The binder covers a mixed surface on EIIA 2, a component of the phosphoenolpyruvate-dependent sugar phosphotransferase system of Amedibacillus dolichus. Exposed methionines and aromatic rings lie among histidines and charged side chains, spread over helices and loops.

Target sequence: MMNYKFIPELVETNISAKNKEEVIRFLAKKLADRKCVSSHYSELVLQREKEYPTGLITKGAVIAIPHAFDPETKGNNIAIGILKTPVGFKHMEDIDETVPVKIVFMLAINGSHEHMEMLKILMQLVRDEELFKKLQSISSKNEICKLLNEYIETLES

Starting binder, an 88-residue minibinder: MTEKEKRLKRIRDRYFGSLADKLSPEVREKFADELFDAAFDYVETETDEAYEKALAVIDKYKKYGVLDEPEDFRLAVLPPVYLVMKDD

Co-folded model of the target and the binder:
């Protein structure tokens, strides 16, 4: 059984942001407000994104997975931002390219095994075109979490 | 070179290129080879043994003053390597 559960307190829909920095600050604050990370997490992620961009084009969606090391990280959490309009992130494989990110998964993961397990889950999610069509059309945080948590349960079989 | 090999090389060159001010070319290449071999083994096997190999590589190269920690392996190296290797 998968130990990860998406929670509505860490989901935001229809985010209007001018750039990736606004998105990162917004999601990092959600994590910090819940004591998942330090109050400095946004700055840690901003610096890391500059050095190691996380934008990715997949068959299901254009996403980013911004994250950073924070020694105060507690538990394993993911903040989700569904953007009203795409926001440019640099491509993780080709940093000279900017990709129009629609969904951001900000990671706050404490352990190496859990980090790789969550990466596998995200890879499955973003390759499922039908799932991502549903995700982008939902405005309710609770419904987004229900969809994602039910999806994770199907992966565990 | 396959398309996946080209993608992995770009990721490797990006990560280790940032160390050019700290490491000689020879040391940087050996570090990159050893750490990326460990990353490939970990993504293929997902075993604690493969992960411990990567930690040993990081520890071996700490003496050069690079501030690489196990977190850099998990956060900067593994995610893009995993995504490329598991991409169809």
């Amino acid at each position: 059984m998968m130990n990860y559960k998406f929670i509505p307190e860490l989901v935001e829909t229809n985010i209007s942001a001018k750039n990736k920095e606004e998105v990162i600050r917004f999601l990092a604050k959600k994590l910090a407000d819940r004591k998942c990370v330090s109050s400095h997490y946004s700055e840690l992620v901003l610096q890391r994104e500059k050095e190691y961009p996380t934008g990715l084009i997949t068959k299901g969606a254009v996403i980013a997975i911004p994250h950073a090391f924070d020694p105060e990280t507690k538990g394993n959490n993911i903040a989700i931002g569904i953007l009203k309009t795409p926001v440019g992130f640099k491509h993780m494989e080709d940093i000279d390219e900017t990709v129009p990110v629609k969904i951001v998964f900000m990671l706050a993961i404490n352990g190496s095994h859990e980090h790789m397990e969550m990466l596998k889950i995200l890879m499955q999610l973003v390759r499922d075109e039908e799932l991502f069509k549903k995700l982008q059309s939902i405005s309710s945080k609770n419904e987004i979490c229900k969809l994602l948590n039910e999806y994770i349960e199907t992966l565990e079989s | 070179m396959t398309e996946k090999e080209k993608r992995l090389k770009r990721i490797r060159d990006r990560y280790f290129g940032s160390l050019a001010d700290k490491l000689s070319p020879e040391v940087r290449e050996k570090f990159a080879d050893e750490l990326f071999d460990a990353a490939f083994d970990y993504v293929e096997t997902e075993t604690d043994e493969a992960y411990e190999k990567a930690l040993a590589v990081i520890d071996k190269y700490k003496k050069y003053g690079v501030l690489d920690e196990p977190e850099d392996f998990r956060l900067a190296v593994l995610p893009p390597v995993y995504l490329v290797m598991k991409d169809d």

Nothing here is measured; every structure and outcome is a prediction. At the start, the binder's fourth helix makes most of the contacts, running from the target's Phe69 past Met116 and Met92 to Arg127. Its first helix reaches the target's Tyr52, Glu93 and Ile95.

## Y51F, P79E, P80R

Are Y51F, P79E and P80R likely to improve, impair or maintain binding? They are predicted to improve it greatly, and this becomes the working design.

Pro79 only rested against the target's Leu119. Glu79 keeps that contact, adds Met92, forms a salt bridge with target Arg48 and hydrogen-bonds to His67 and His115, a setting well suited to a carboxylate. Arg80 retains the proline's contact with target Met92, lies against Tyr52 and hydrogen-bonds to the backbone of Pro53 and Met92, despite the like charge of Arg48 nearby. Phe51 settles against target Ser112 and His113, where tyrosine only grazed Ser112. Removing prolines may also steady the helix, but no substitution can be credited alone.

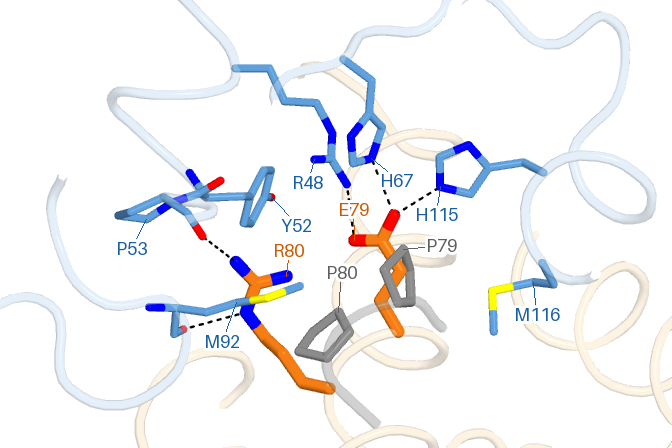
P79E and P80R near target Arg48, Tyr52, His67, Met92 and His115, with old side chains gray, new ones orange and target residues blue. Throughout, dashed lines are the polar contacts of just the one model drawn; the discussion ignores those that don't recur across predictions.

## E46I, E79R, Y82R

Do E46I, E79R and Y82R improve complementarity? No, predicted binding worsens sharply.

The variant cannot be placed reliably, so we can reason only from what is removed: Glu46's salt bridge to target Lys120, Glu79's polar network, and Tyr82's packing on Met116 and Lys120. The arginines would probably face positive charges, target Arg48 and Lys120.

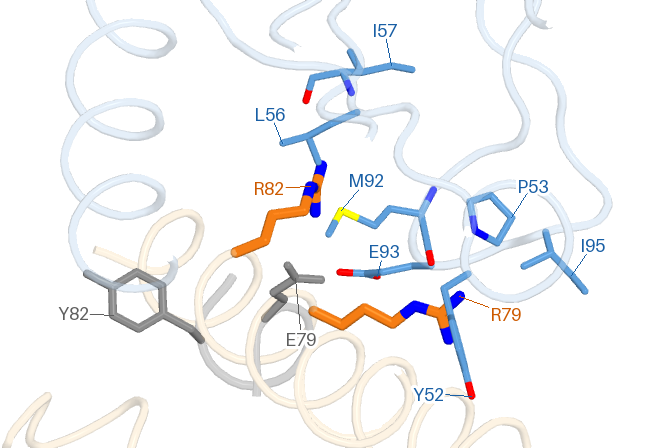
E79R and Y82R laid onto the earlier pose, with target Tyr52, Leu56, Met92 and Glu93.

## R7E, R74Y, R80I

Do R7E, R74Y and R80I damage binding? They do, severely, in the prediction, and the binder adopts a different pose.

Glu7 turns a salt bridge with target Glu93 into a meeting of like charges, and Ile80 keeps none of arginine's contacts. Tyr74 trades a hydrogen bond to target Ser112 for Leu107, Met118, Leu119 and Leu122. New hydrophobic contacts need not mean a better interface.

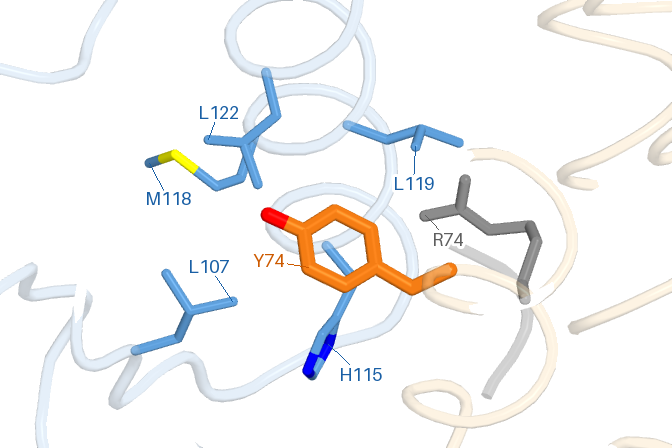
R74Y with target Leu107, Met118, Leu119 and Leu122, the old binder laid onto the new pose.

## R7K, R10M, D48E

What do R7K, R10M and D48E do to affinity? Predicted affinity decreases.

Lys7 preserves the salt bridge to target Glu93 but not arginine's packing, while position 10 only brushes that residue either way. Glu48 touches target His113 without Asp48's hydrogen bond. Keeping a charge evidently does not guarantee the same fit.

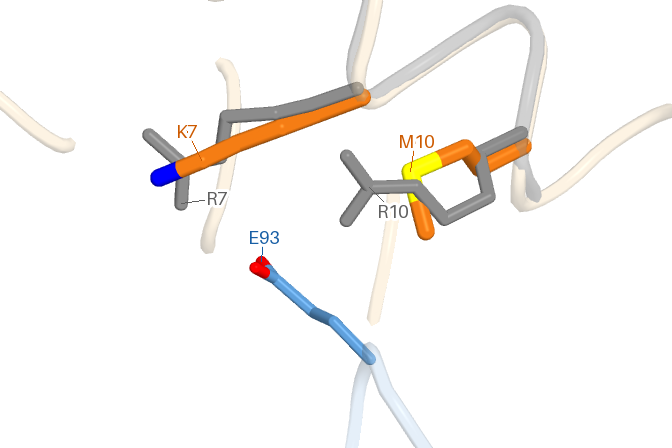
R7K and R10M beside target Glu93.

## S18R, E44K

How does the variant with S18R and E44K bind compared with the working design? About as tightly, by prediction, and it is not kept.

Ser18 had no steady partner, whereas Arg18 reaches both the carboxylate and the backbone of target Glu51. Position 44 makes no lasting contact. The new salt bridge brings no net gain, perhaps because exposed charges are already well served by water.

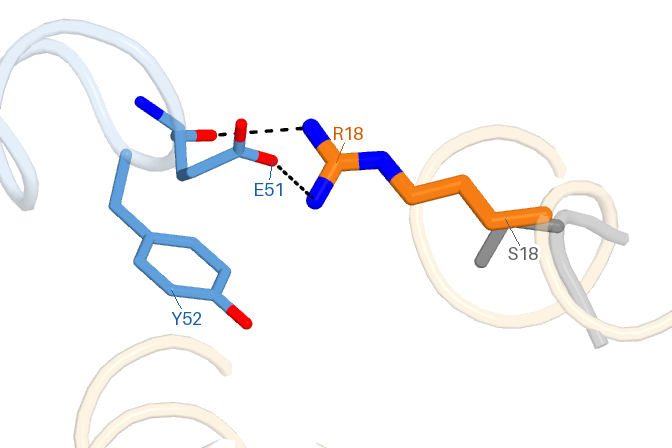
S18R near target Glu51 and Tyr52.

## R14E, Y82E

Do R14E and Y82E make a stronger or weaker binder? A far weaker one is predicted, with no dependable pose.

Arg14 had hydrogen-bonded to the backbone of target Glu51 and leaned on Ile95. Glutamate cannot donate that bond and brings negative charge toward an acidic patch. Glu82 might seem a match for target Lys120, but it probably replaces the ring's packing poorly.

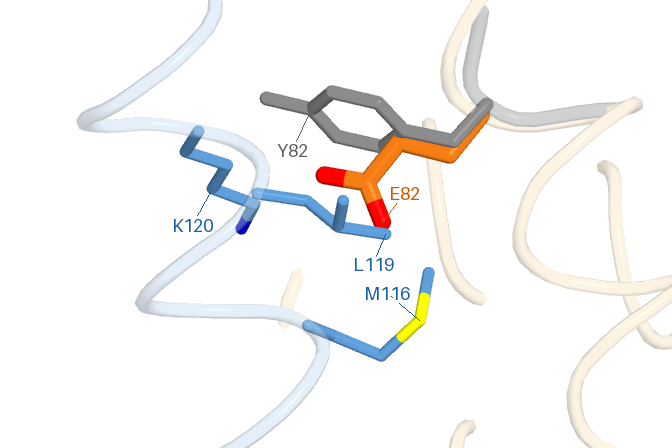
Y82E with target Met116, Leu119 and Lys120.

## S18R, A39M

What is likely to follow from S18R with A39M? Predicted binding is maintained, and the working design stands.

Arg18 again pairs with target Glu51, while Met39, like alanine, finds no steady partner. Some packing slips elsewhere, including binder Tyr42 on target Met116, which may offset any benefit.

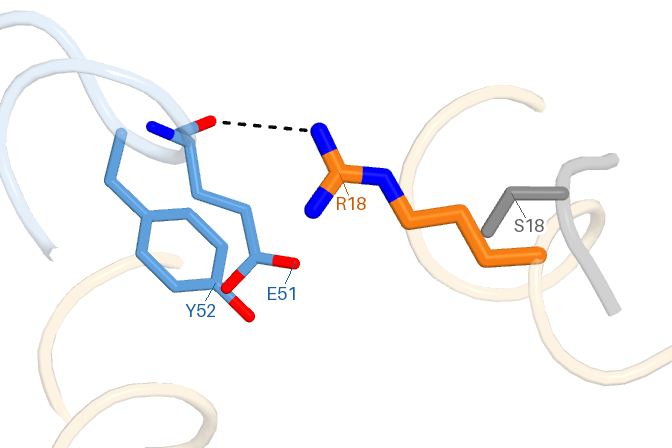
S18R beside target Glu51 and Tyr52.

## F51R, K86F

Do F51R and K86F improve the fit? No, modelled binding is essentially unchanged, and neither is retained.

Arg51 only skims target Ser112 and His113, though binder Tyr42 gains a hydrogen bond to His113 and may compensate. Position 86 bonds to target Arg127 through its own backbone, so phenylalanine does that job as lysine did.

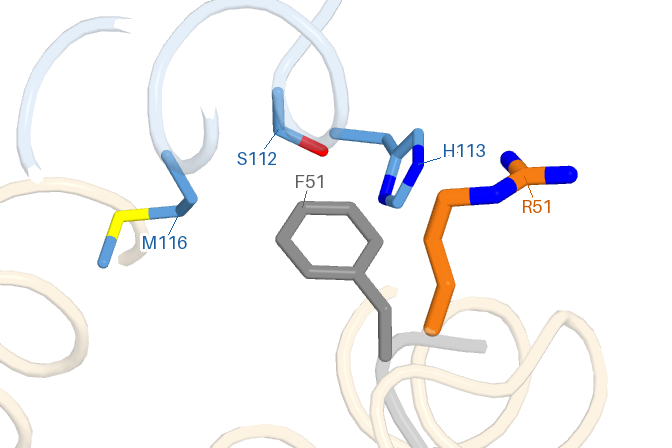
F51R with target Ser112, His113 and Met116.

## E69D, E79P, R80A

Do E69D, E79P and R80A harm binding? They do; predicted binding suffers badly.

Pro79 touches target Met116 and Leu119 but cannot engage Arg48 or the histidines. Ala80 hardly reaches target Met92 and loses the backbone bonds. Position 69 has no steady contact before or after. Since Phe51 is still present, the Glu79 and Arg80 pair probably supplied much of the first variant's gain.

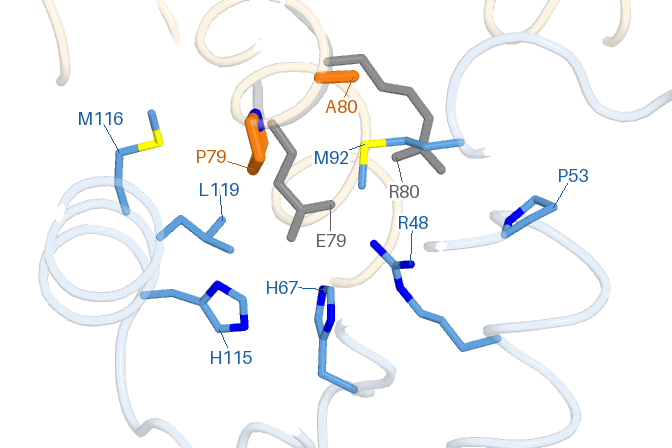
E79P and R80A with target Arg48, Pro53, His67, Met92 and His115.

## E46R, K86F

How do E46R and K86F affect affinity? There is no discernible predicted effect, so both are set aside.

Arg46 gives up the salt bridge to target Lys120, now a like-charged neighbor, but forms one with Glu117. With both charges on offer, this edge seems to accept either sign. Phe86 again keeps the backbone bond to target Arg127.

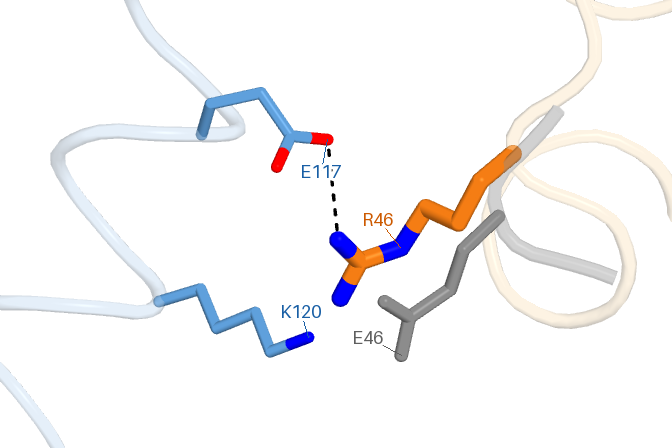
E46R with target Glu117 and Lys120.

## Y82S, L83M, D87H

How does the variant with Y82S, L83M and D87H compare? It is expected to bind much more weakly.

Ser82 is too short to cover target Met116 and Lys120. Met83 adds target Leu56 and Leu119 to leucine's contacts, and His87 moves against Arg127, but these gains apparently cannot repay the missing ring. Binder Arg80 also loses its bond to the backbone of target Met92.

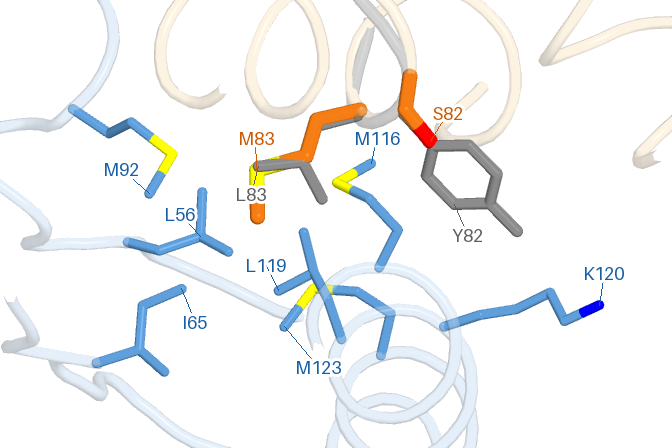
L83M and Y82S with target Leu56, Met92, Met116, Lys120 and Met123.

## F51L, R80Y

Is the binder stronger or weaker with F51L and R80Y? Weaker, as computed.

Leu51 keeps target His113 and exchanges Ser112 for Met116. Tyr80 turns to hydrogen-bond with target Glu93, abandoning Tyr52 and the backbone of Pro53 and Met92. Those lost contacts plausibly outweigh relief from repulsion by target Arg48.

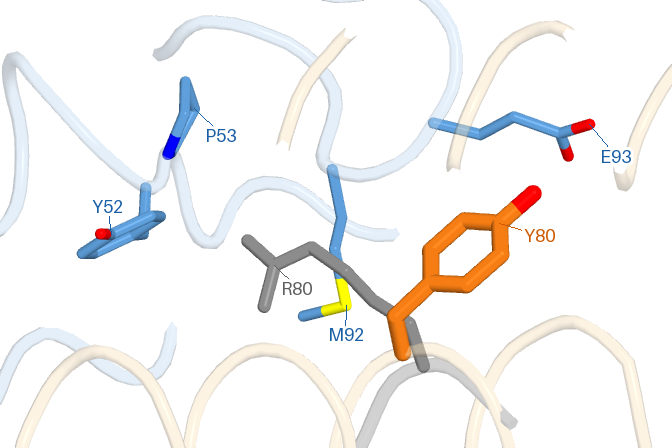
R80Y with target Tyr52, Pro53, Met92 and Glu93.

## D48H, Y82M, D87H

Should we expect D48H, Y82M and D87H to help, hurt or make no difference? They likely impair binding.

His48 rests on target His113 without aspartate's hydrogen bond, and His87 shifts from the fringe of Arg127 to Thr58. Met82 covers target Met116, Leu119 and Lys120, though a flexible chain may support them less well than a ring. The contacts do not single out a cause.

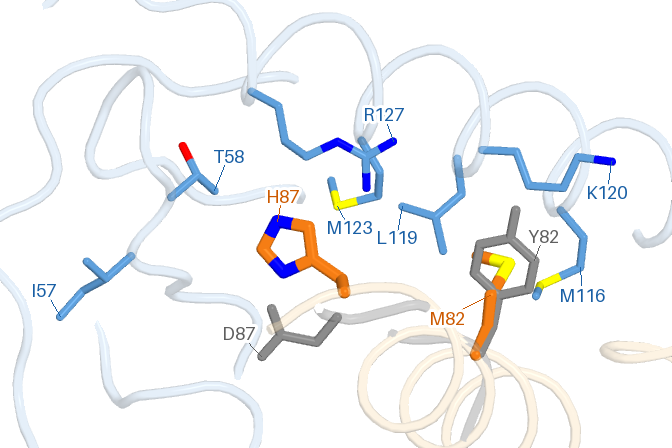
Y82M and D87H with target Thr58, Met116, Leu119, Lys120 and Arg127.

## D48P, D72L

Do D48P and D72L complement the target better? No, predicted binding worsens.

Asp72 formed a salt bridge with target Arg48, touched Tyr52 and hydrogen-bonded to the backbone of Phe69. Leu72 merely lies against Phe69, probably a poor exchange at so polar a site. Pro48 loses the bond to target His113 and scarcely touches it.

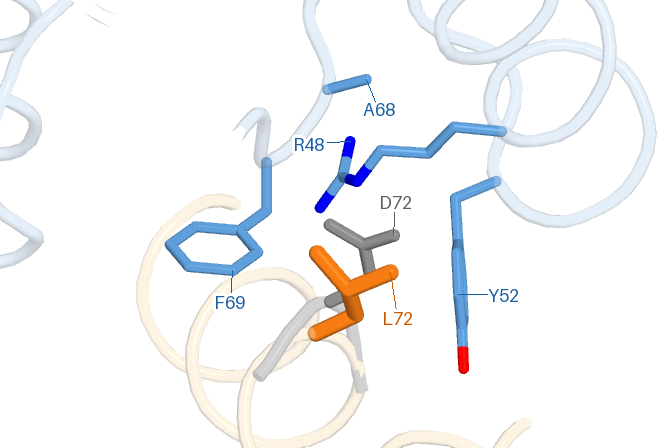
D72L with target Arg48, Tyr52, Ala68 and Phe69.

## L75Y, A76L, L83V

Do L75Y, A76L and L83V damage binding? They do, according to the prediction.

Tyr75 keeps target His115 but swaps Met116 for Ser112. Leu76 meets target Tyr52 as alanine did, and Val83 adds Leu56 and Leu119. Binder Asp72 loses target Tyr52, and Glu79 loses Met92, suggesting that added bulk disturbs the seating of the helix.

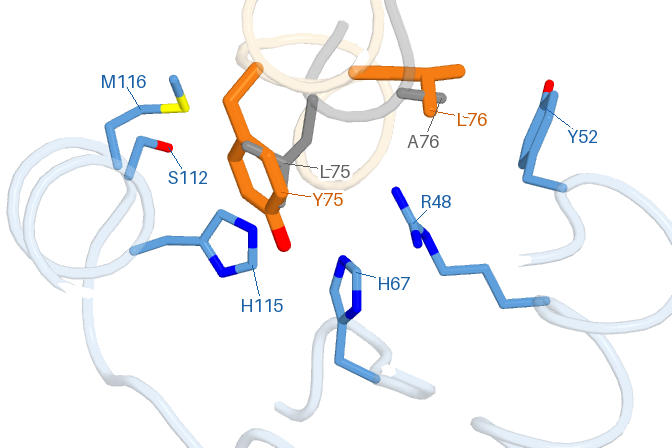
L75Y and A76L with target Tyr52, Ser112, His115 and Met116.

## S18R, A54I

What effect do S18R and A54I have on affinity? Predicted affinity increases, and both enter the working design.

Arg18 engages target Glu51 just as in the variants that gained nothing. Ile54 has no steady target contact, and binder Lys86 loses its bond to target Arg127. Isoleucine might improve packing within the binder, but the contacts leave the gain unexplained.

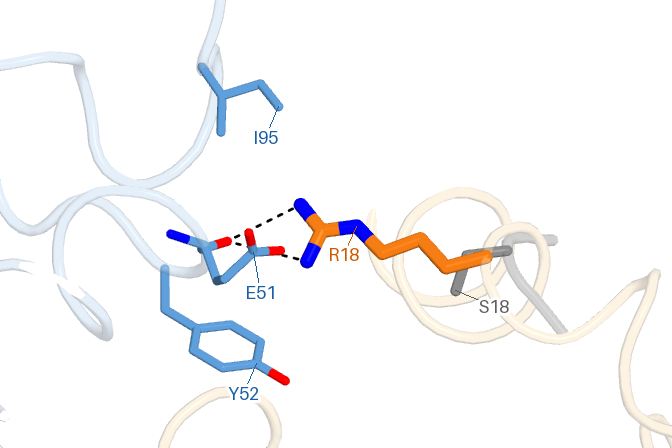
S18R with target Glu51, Tyr52 and Ile95.

## E69N, R74M

How does the variant with E69N and R74M bind relative to the working design? It is predicted to bind more tightly, and both are kept.

Binder Glu69 had come to rest against target Phe69, and Asn69 does the same without the charge. Met74 gives up arginine's hydrogen bond to target Ser112, and binder Asp48 loses its bond to His113, so neither bond seems essential. Meanwhile binder Tyr42 gains hydrogen bonds to target Glu117 and Lys120, so the benefit may be indirect.

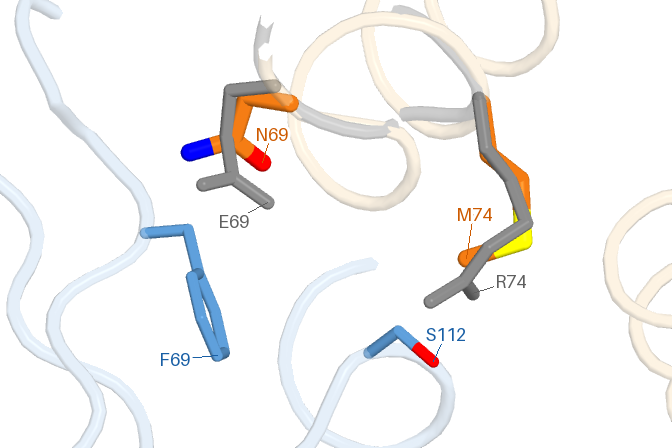
E69N and R74M with target Phe69 and Ser112.

## What the target wants

The best design carries S18R, Y51F, A54I, E69N, R74M, P79E and P80R, and is predicted to bind far better than the start, with a confidently modelled interface.

Final sequence: MTEKEKRLKRIRDRYFGRLADKLSPEVREKFADELFDAAFDYVETETDEAFEKILAVIDKYKKYGVLDNPEDFMLAVLERVYLVMKDD

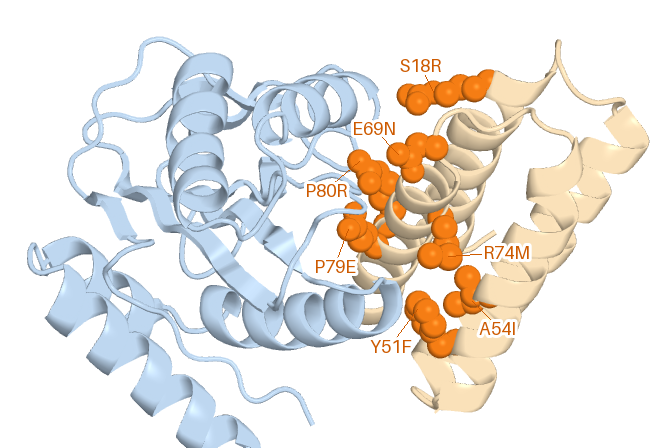
The final complex, with the target pale blue, the binder pale orange and side chains that differ from the start as orange spheres.

The predictions favor a polar center on the binder's fourth helix: acidic Asp72 and Glu79 facing target Arg48, with Glu79 also bonding to His67 and His115, and Arg80 reaching the backbone of Pro53 and Met92. Around it they favor nonpolar Leu75, Leu78 and Leu83 against the target's methionines, a small Ala76, and aromatic Tyr42 and Tyr82 over target Met116 and Lys120. On the first helix, Arg7, Arg14 and Arg18 suit the acidic patch around target Glu51 and Glu93.

Binder positions 46, 51 and 86 appear more forgiving. The predictions argue against acids at 7 and 14, replacing Asp72, Glu79, Arg80 or Tyr82, and adding bulk at 75 and 76, although each of these lessons comes from substitutions made in combination.